Minibinder variants against a nuclear transport factor 2 family protein

A tryptophan on a strand of the target, a nuclear transport factor 2 family protein from Pseudomonadota, lies where an 81-residue helical minibinder rests both its third helix and its C-terminal tail. All structures here are predicted, and every binding outcome is computed from their interfaces rather than measured.

Target sequence: MSSEVSAVEKMLQVYFDGLYEGDTKKLGEAFHPASHLYAAAGDGKATDWPRGEWFKMVEGRPSGKAKGSARADRIVSIDFSGPTTAIAKVECQLPPRYFTDYLTLLKVDGRWQIISKTFHTVTKES

Starting binder sequence: SERELRERMNRVGSGEWREAKRRILREIDEKIRELKRNIGENPGYAELMIRKLKKAKRRIERHPYSYDAMVDLLEQLLYPQ

The two are predicted to dock like this:
Amino acid sequence: MSSEVSAVEKMLQVYFDGLYEGDTKKLGEAFHPASHLYAAAGDGKATDWPRGEWFKMVEGRPSGKAKGSARADRIVSIDFSGPTTAIAKVECQLPPRYFTDYLTLLKVDGRWQIISKTFHTVTKES
Amino acid sequence: SERELRERMNRVGSGEWREAKRRILREIDEKIRELKRNIGENPGYAELMIRKLKKAKRRIERHPYSYDAMVDLLEQLLYPQ
């Protein structure tokens, strides 16, 4: 369990770095190819971004690193149901946007990967 | 105050709501035009974003969403993380 916590924490760091840097190679190490991103939108519908569509977005915009955005990454909790399945709650930001993620995780072929990102965004105007 | 104006913009049917909706629809159209002008640099990104923006525009045109709901819909589309 402690070695599995460290493995998940290491993968989550790759996720944080990939997101901030806009690095889809790093994000591809953290996200399983079949993964999706979900959020509730203001129209009462769920948004659903397959990883491949999300990568196009990430690649098509300036990264937080390129913009010099302030960074604050935080692992809030990691909860394991067994040797191959977990959920992590994390926080990160790309100001003026602040994110809380629920990341569902699978261990596949000896690697922890994100299979689902369900997130909430708070936008703070300045 | 800014808070009071935002409250009126969230009141569906108000004058402030109608003006905010018109502004949002114009912003969507401007973004689509920008994506079309720049499509050659990243056609996959531009095509994806134009499709999503057109869908959002149709939803906003057909349903009386509050100002905050319209802004949130666009933010989820433009900044999925």

At the start, binder helix 3 runs past target W49, E53 and M57, helix 4 meets the target loop at G42, and the tail reaches target Y15, D101 and K117. Each variant is made from the best design so far, called the parent, and compared with it.

E to D at position 75, in helix 4, leaves predicted binding about the same. The glutamate hydrogen-bonds to target T123, whereas the shorter aspartate forms a salt bridge with target R97, and binder Q81 loses a backbone hydrogen bond to target R61. Gains and losses may cancel, and the parent stays.

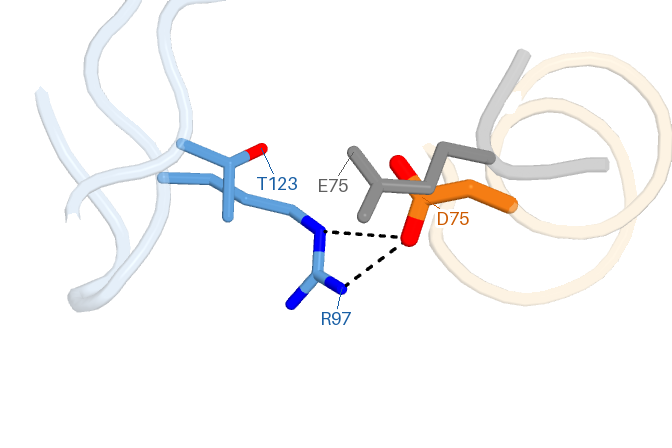
E to D at position 75, with the old side chain gray, the new one orange, and target R97 and T123 blue. Only one of the repeated predictions is pictured each time, with dashes for its possible hydrogen bonds; only those that persist from model to model count as bonds in the text.

With Q to H at position 81, the C-terminus, the variant is predicted to bind more tightly. Histidine keeps the hydrogen bond to target D101 and the packing against F99, K117 and F119. It adds contact with target L19, and backbone bonds to W54 and K117 replace glutamine's other hydrogen bonds. A flat, polar ring plausibly suits this partly aromatic, partly charged pocket. H81 is carried forward.

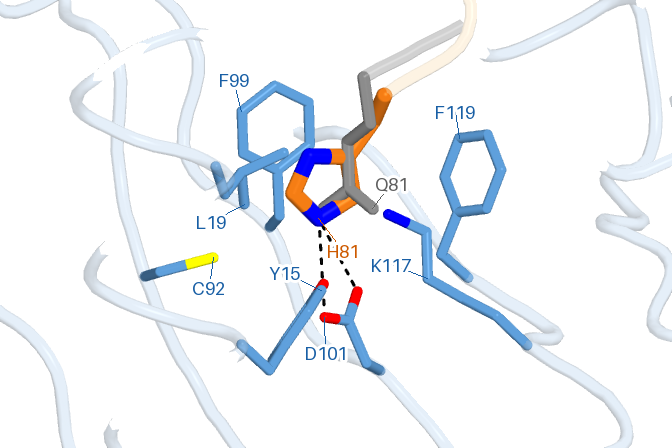
Q to H at position 81, among target Y15, L19, F99, D101, K117 and F119.

R to Y at position 59, in helix 3, is predicted to bind more weakly and is dropped. Arginine pairs with target D43 while lying against the like-charged K45. Tyrosine only grazes D43, and binder A69 loses contact with target G42, so the salt bridge seems to be given up for nothing in return.

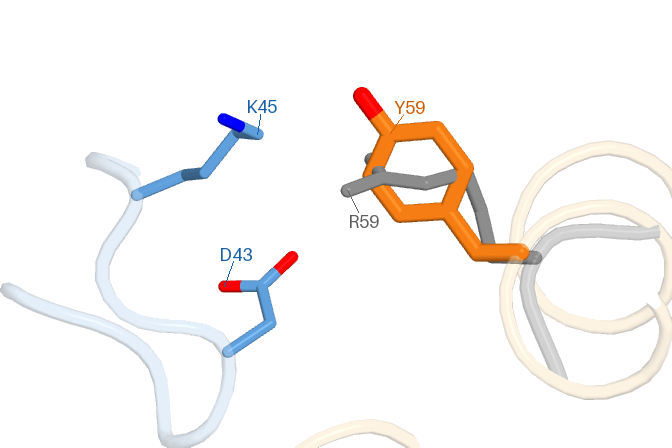
R to Y at position 59, beside target D43 and K45.

Y to Q at position 45, in helix 3, gives a variant predicted to bind far more weakly. The parent's ring lies against target M57 and G60, a surface that a flexible, polar amide probably covers poorly. The variant cannot be placed reliably on the target, so its own contacts are unknown.

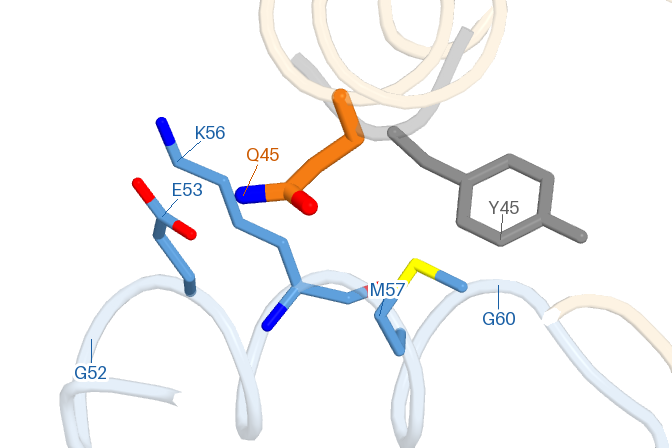
Y to Q at position 45, laid onto the parent's pose near target K56, M57 and G60.

After R to P at position 59, the design is predicted to bind more tightly. Proline makes no lasting target contact. Elsewhere, binder Q76 gains a hydrogen bond to the backbone of target A40, and binder E75 loses a salt bridge to target R97. Relief of repulsion from target K45 cannot be the whole reason, since tyrosine removes that charge too. Proline may reshape helix 3, but the contacts leave this open. This variant becomes the parent.

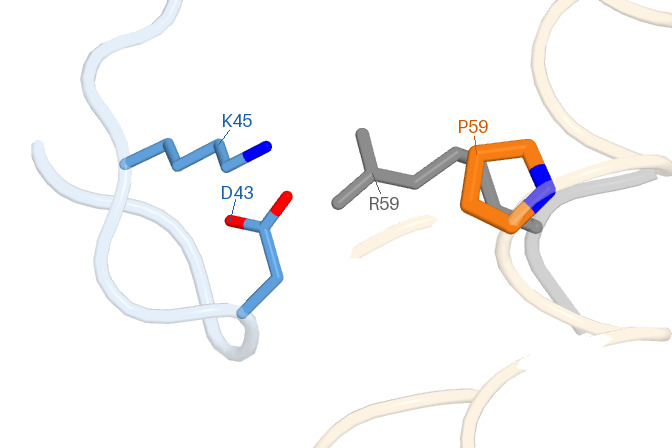
R to P at position 59, beside target D43 and K45.

K to E at position 31, in helix 2, is predicted to bind more weakly. Neither residue holds a target contact. Binder P80 loses its backbone bond to target R61, while binder Y45 gains contact with R61 and binder R51 pairs with target E53. These shifts do not explain the cost of the charge reversal, and K31 stays.

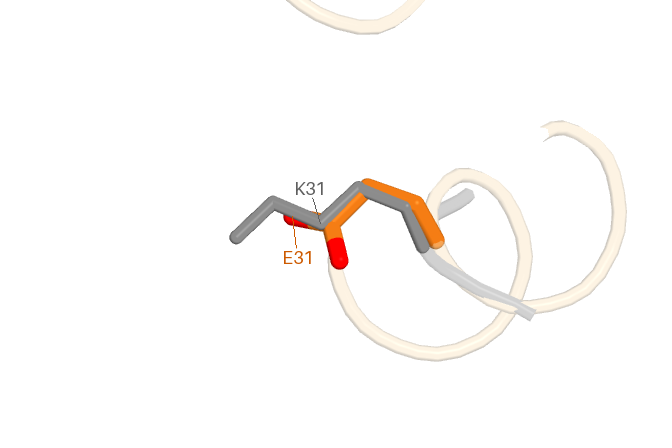
K to E at position 31, with no target residue close enough to draw.

With L to R at position 77, in helix 4, the variant is predicted to bind more weakly. Leucine brushes target W49 and M57, whereas arginine forms a salt bridge with D43 and a backbone bond to W49. However, binder Q76 loses its bond to target A40 and binder Y79 leaves target R97, which may outweigh the new contacts.

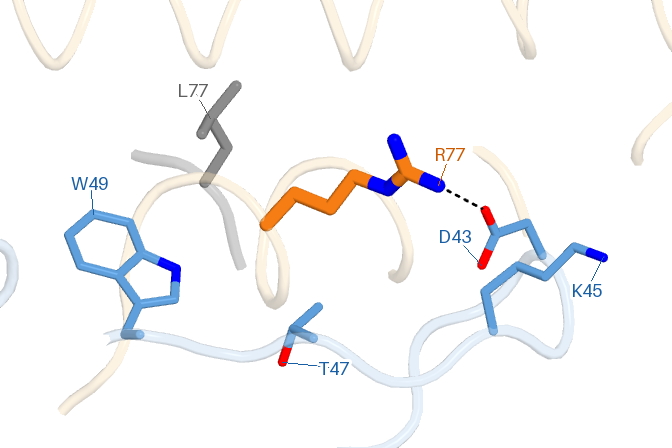
L to R at position 77, near target D43, K45, T47 and W49.

H to Q at position 81 restores the starting residue and is predicted to bind far more weakly. The parent's histidine packs and hydrogen-bonds in the pocket around target D101, while the variant has no dependable pose. The loss is larger than the earlier gain from histidine, perhaps because a binder carrying P59 relies more on its tail.

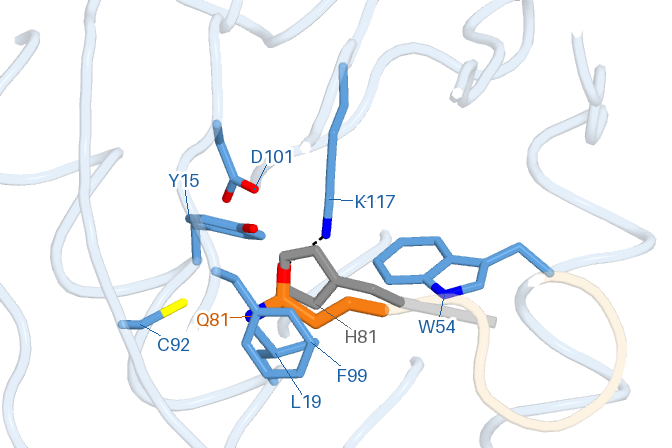
H to Q at position 81, among target Y15, L19, W54, F99, D101 and K117.

M to R at position 49, in helix 3, yields a design predicted to bind far more weakly. The binder's methionine rests against target M57, a nonpolar pairing that a charged group would probably disrupt. The variant's placement is too uncertain to show what arginine does.

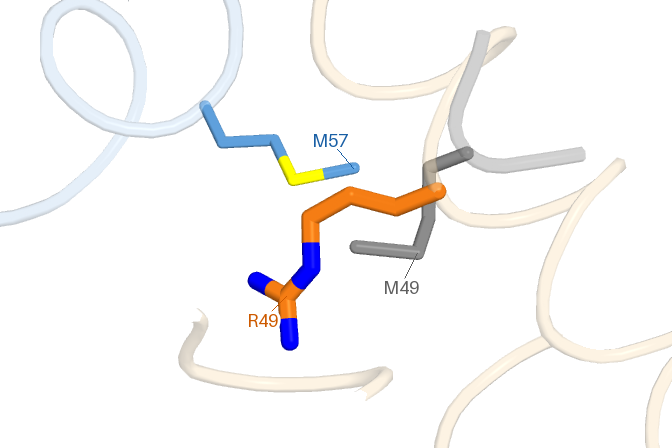
M to R at position 49, next to target M57.

One variant combines K to E at position 52, Y to M at position 65 and H to Q at position 81, and is predicted to bind far more weakly. In helix 3, lysine's packing against target W49 and salt bridge with E53 both vanish. In the binder's loop, methionine touches target D43 as tyrosine does. Glutamine stays in the pocket but loses target F119, and binder M49 parts from target M57. The mutation at 81 is costly alone, so the share of the others is unclear.

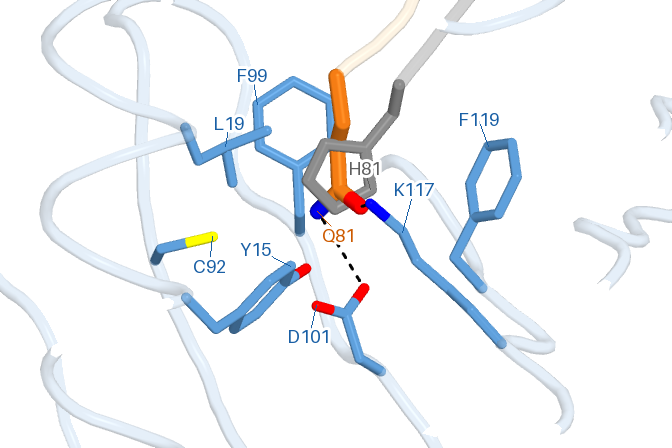
H to Q at position 81, with target Y15, L19, F99, D101, K117 and F119.

With H to Y at position 81, the design is predicted to bind far more weakly, and no trustworthy pose emerges. An aromatic ring alone is apparently not enough. Tyrosine may be too long for the pocket, or unable to reproduce histidine's hydrogen bonds to target D101 and K117.

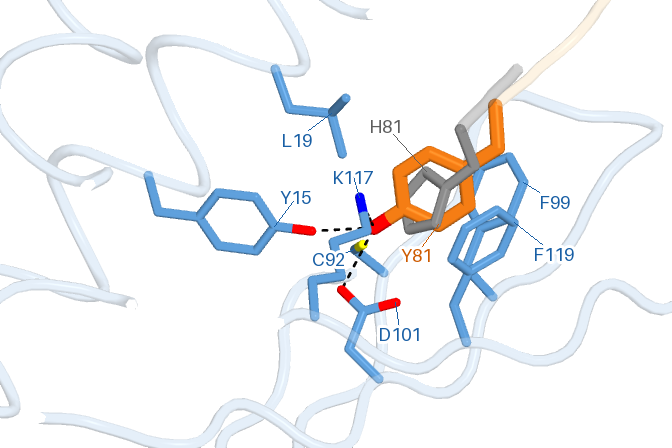
H to Y at position 81, among target Y15, L19, F99, D101, K117 and F119.

L to I at position 77 is predicted to bind about as tightly as the parent. Both nonpolar isomers only skim target W49 and M57, which fits the neutral result. Binder E75 gains a salt bridge to target R97 and binder Q76 a hydrogen bond to target T47, without evident benefit. Leucine stays.

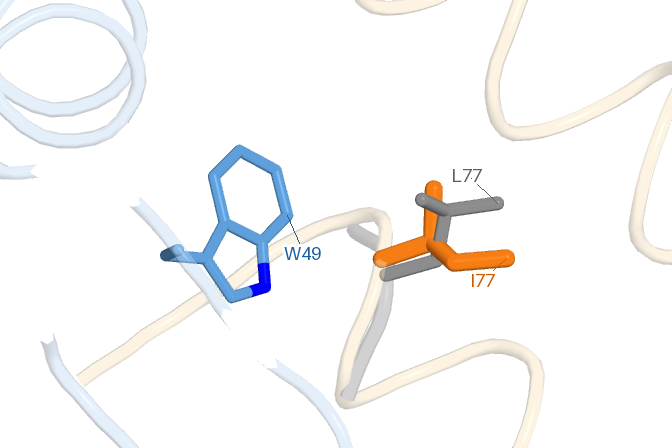
L to I at position 77, beside target W49.

A to V at position 69, in helix 4, gives a variant predicted to bind more tightly. Alanine touches only target G42, while valine also reaches D43. The extra methyl groups probably fit the target loop more snugly, even though binder D72 stops packing against G42. V69 joins H81 and P59 in the parent.

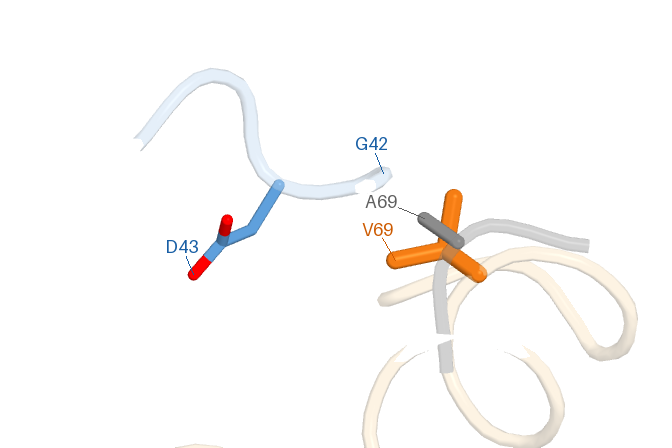
A to V at position 69, against target G42 and D43.

Together, K to E at position 52, L to T at position 73 and L to Y at position 74 give a design predicted to bind far more weakly. Glutamate hydrogen-bonds to target W49 but puts a negative charge beside E53, where lysine makes a salt bridge. In helix 4, threonine trades contact with target D43 for A41 and G42, and position 74 stays off the interface. Repulsion is a plausible cause, though no variant isolates it.

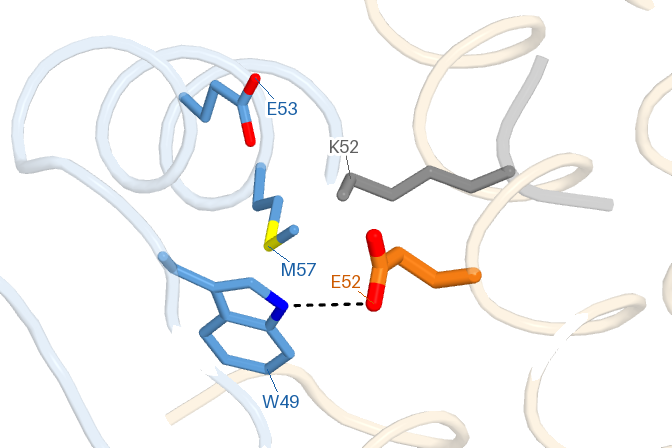
K to E at position 52, near target W49, E53 and M57.

Y to E at position 45 is predicted to bind far more weakly. As with glutamine, the ring covering target M57 and G60 is gone and the binder has no well-defined placement. Neutral and charged replacements fare alike, which points to lost packing as the shared problem.

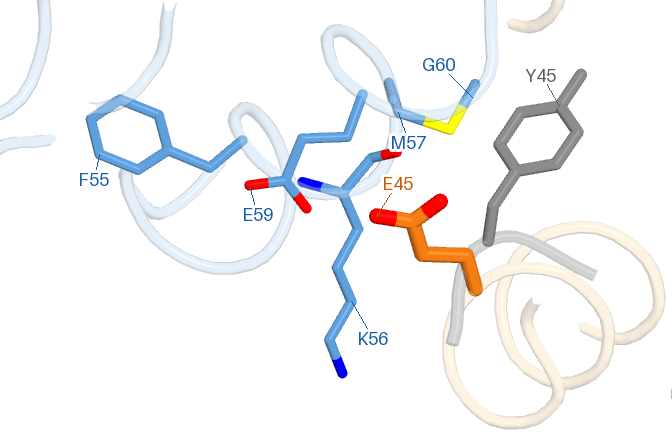
Y to E at position 45, laid onto the parent's pose near target K56, M57, E59 and G60.

With P to R at position 59, L to F at position 78 and P to F at position 80, the variant is predicted to bind more tightly. Arginine regains its salt bridge with target D43, and binder F78, in helix 4, lightly touches target M57 and R61. In the tail, proline lies against target W49, W54 and M57, whereas phenylalanine spreads across the strand residues L37, T47, W49 and F119. That largely nonpolar packing may drive the gain, but the mutations are not tested separately. All three are carried forward.

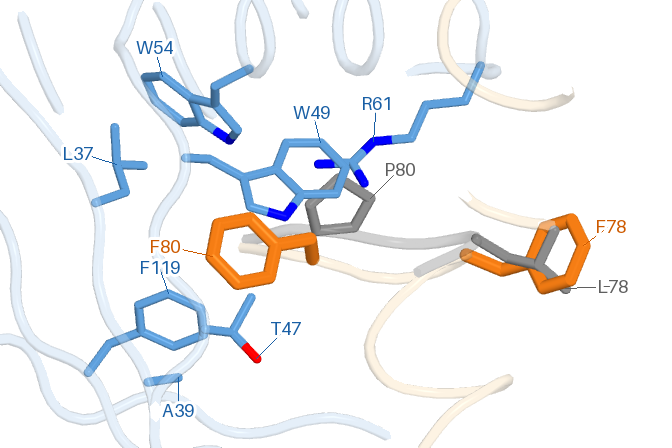
P to F at position 80 and L to F at position 78, with target L37, T47, W49, W54, R61 and F119.

K to W at position 52, Q to F at position 76 and H to V at position 81 make a variant predicted to bind far more weakly. Tryptophan keeps contact with target W49 but cannot pair with E53. Phenylalanine, in helix 4, packs more widely but gives up hydrogen bonds to target A40 and T47, and valine touches only target L19. Added nonpolar surface seems a poor substitute for these polar contacts, though the loss cannot be assigned to one mutation.

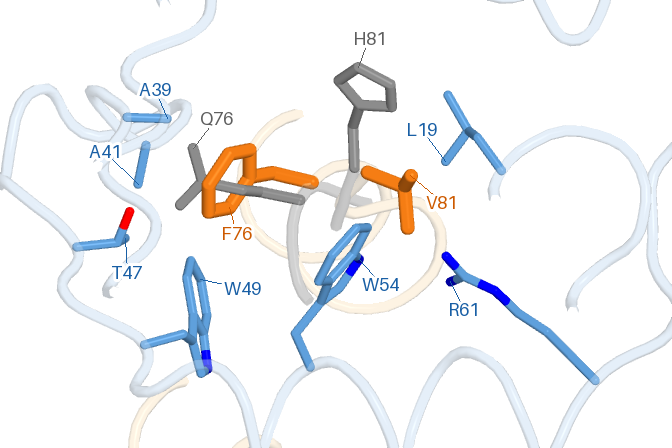
H to V at position 81 and Q to F at position 76, with target L19, A39, A41, T47 and W49.

The combination of K to F at position 52, L to N at position 73 and Y to E at position 79 is predicted to bind far more weakly. Phenylalanine rests on target W49 without the salt bridge to E53, and asparagine hardly reaches target D43. Glutamate, in helix 4, gains a salt bridge with target R97, but binder Q76 loses its bonds to target A40 and T47. The polar losses may dominate, although the individual effects are unresolved.

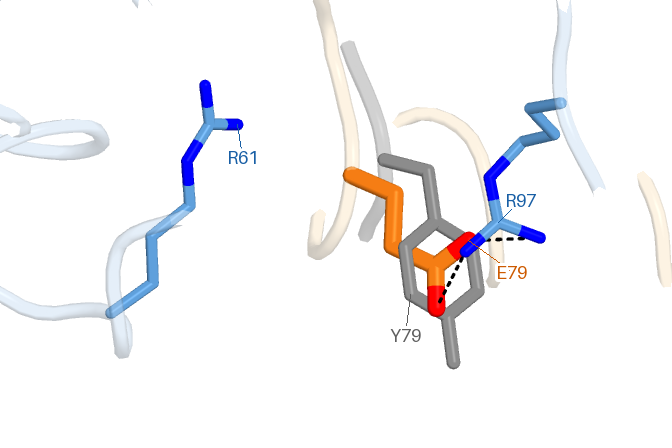
Y to E at position 79, near target R61 and R97.

The best design overall carries V69, F78, F80 and H81, with position 59 back at its starting arginine. It is predicted to bind far more tightly than the start, and its interface is modelled with confidence.

Final binder sequence: SERELRERMNRVGSGEWREAKRRILREIDEKIRELKRNIGENPGYAELMIRKLKKAKRRIERHPYSYDVMVDLLEQLFYFH

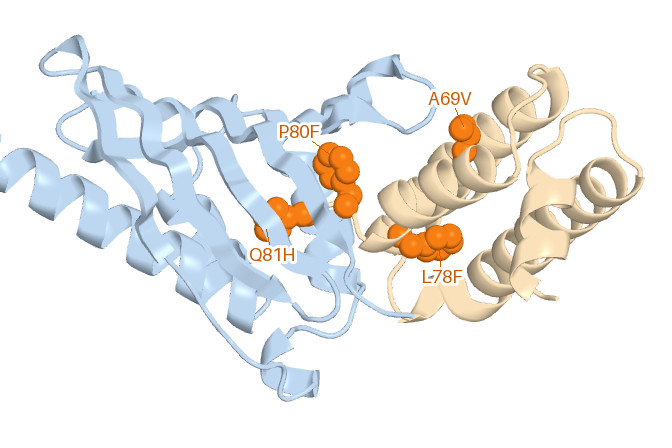
The whole final complex, with the target pale blue, the binder pale orange and side chains that differ from the start as orange spheres.

The predictions favor a binder that places histidine at position 81, packed among target L19, F99 and F119 and hydrogen-bonded to Y15, D101 and K117. Glutamine and tyrosine both fare worse there. Along helix 3, they favor tyrosine at 45 and methionine at 49 against target M57, and in helix 4 a small branched side chain, valine at 69, against target G42 and D43.

With support only from combined mutations, they also favor phenylalanine at 80 on the target's strands, lysine at 52 beside target W49 and E53, and glutamine at 76 bonding to target A40 and T47. Position 59 works with arginine or proline, depending on the background, and less well with tyrosine. The changes to avoid are polar or charged replacements at 45 and 49, arginine at 77, glutamate at 31, and probably anything that removes the positive charge facing target E53.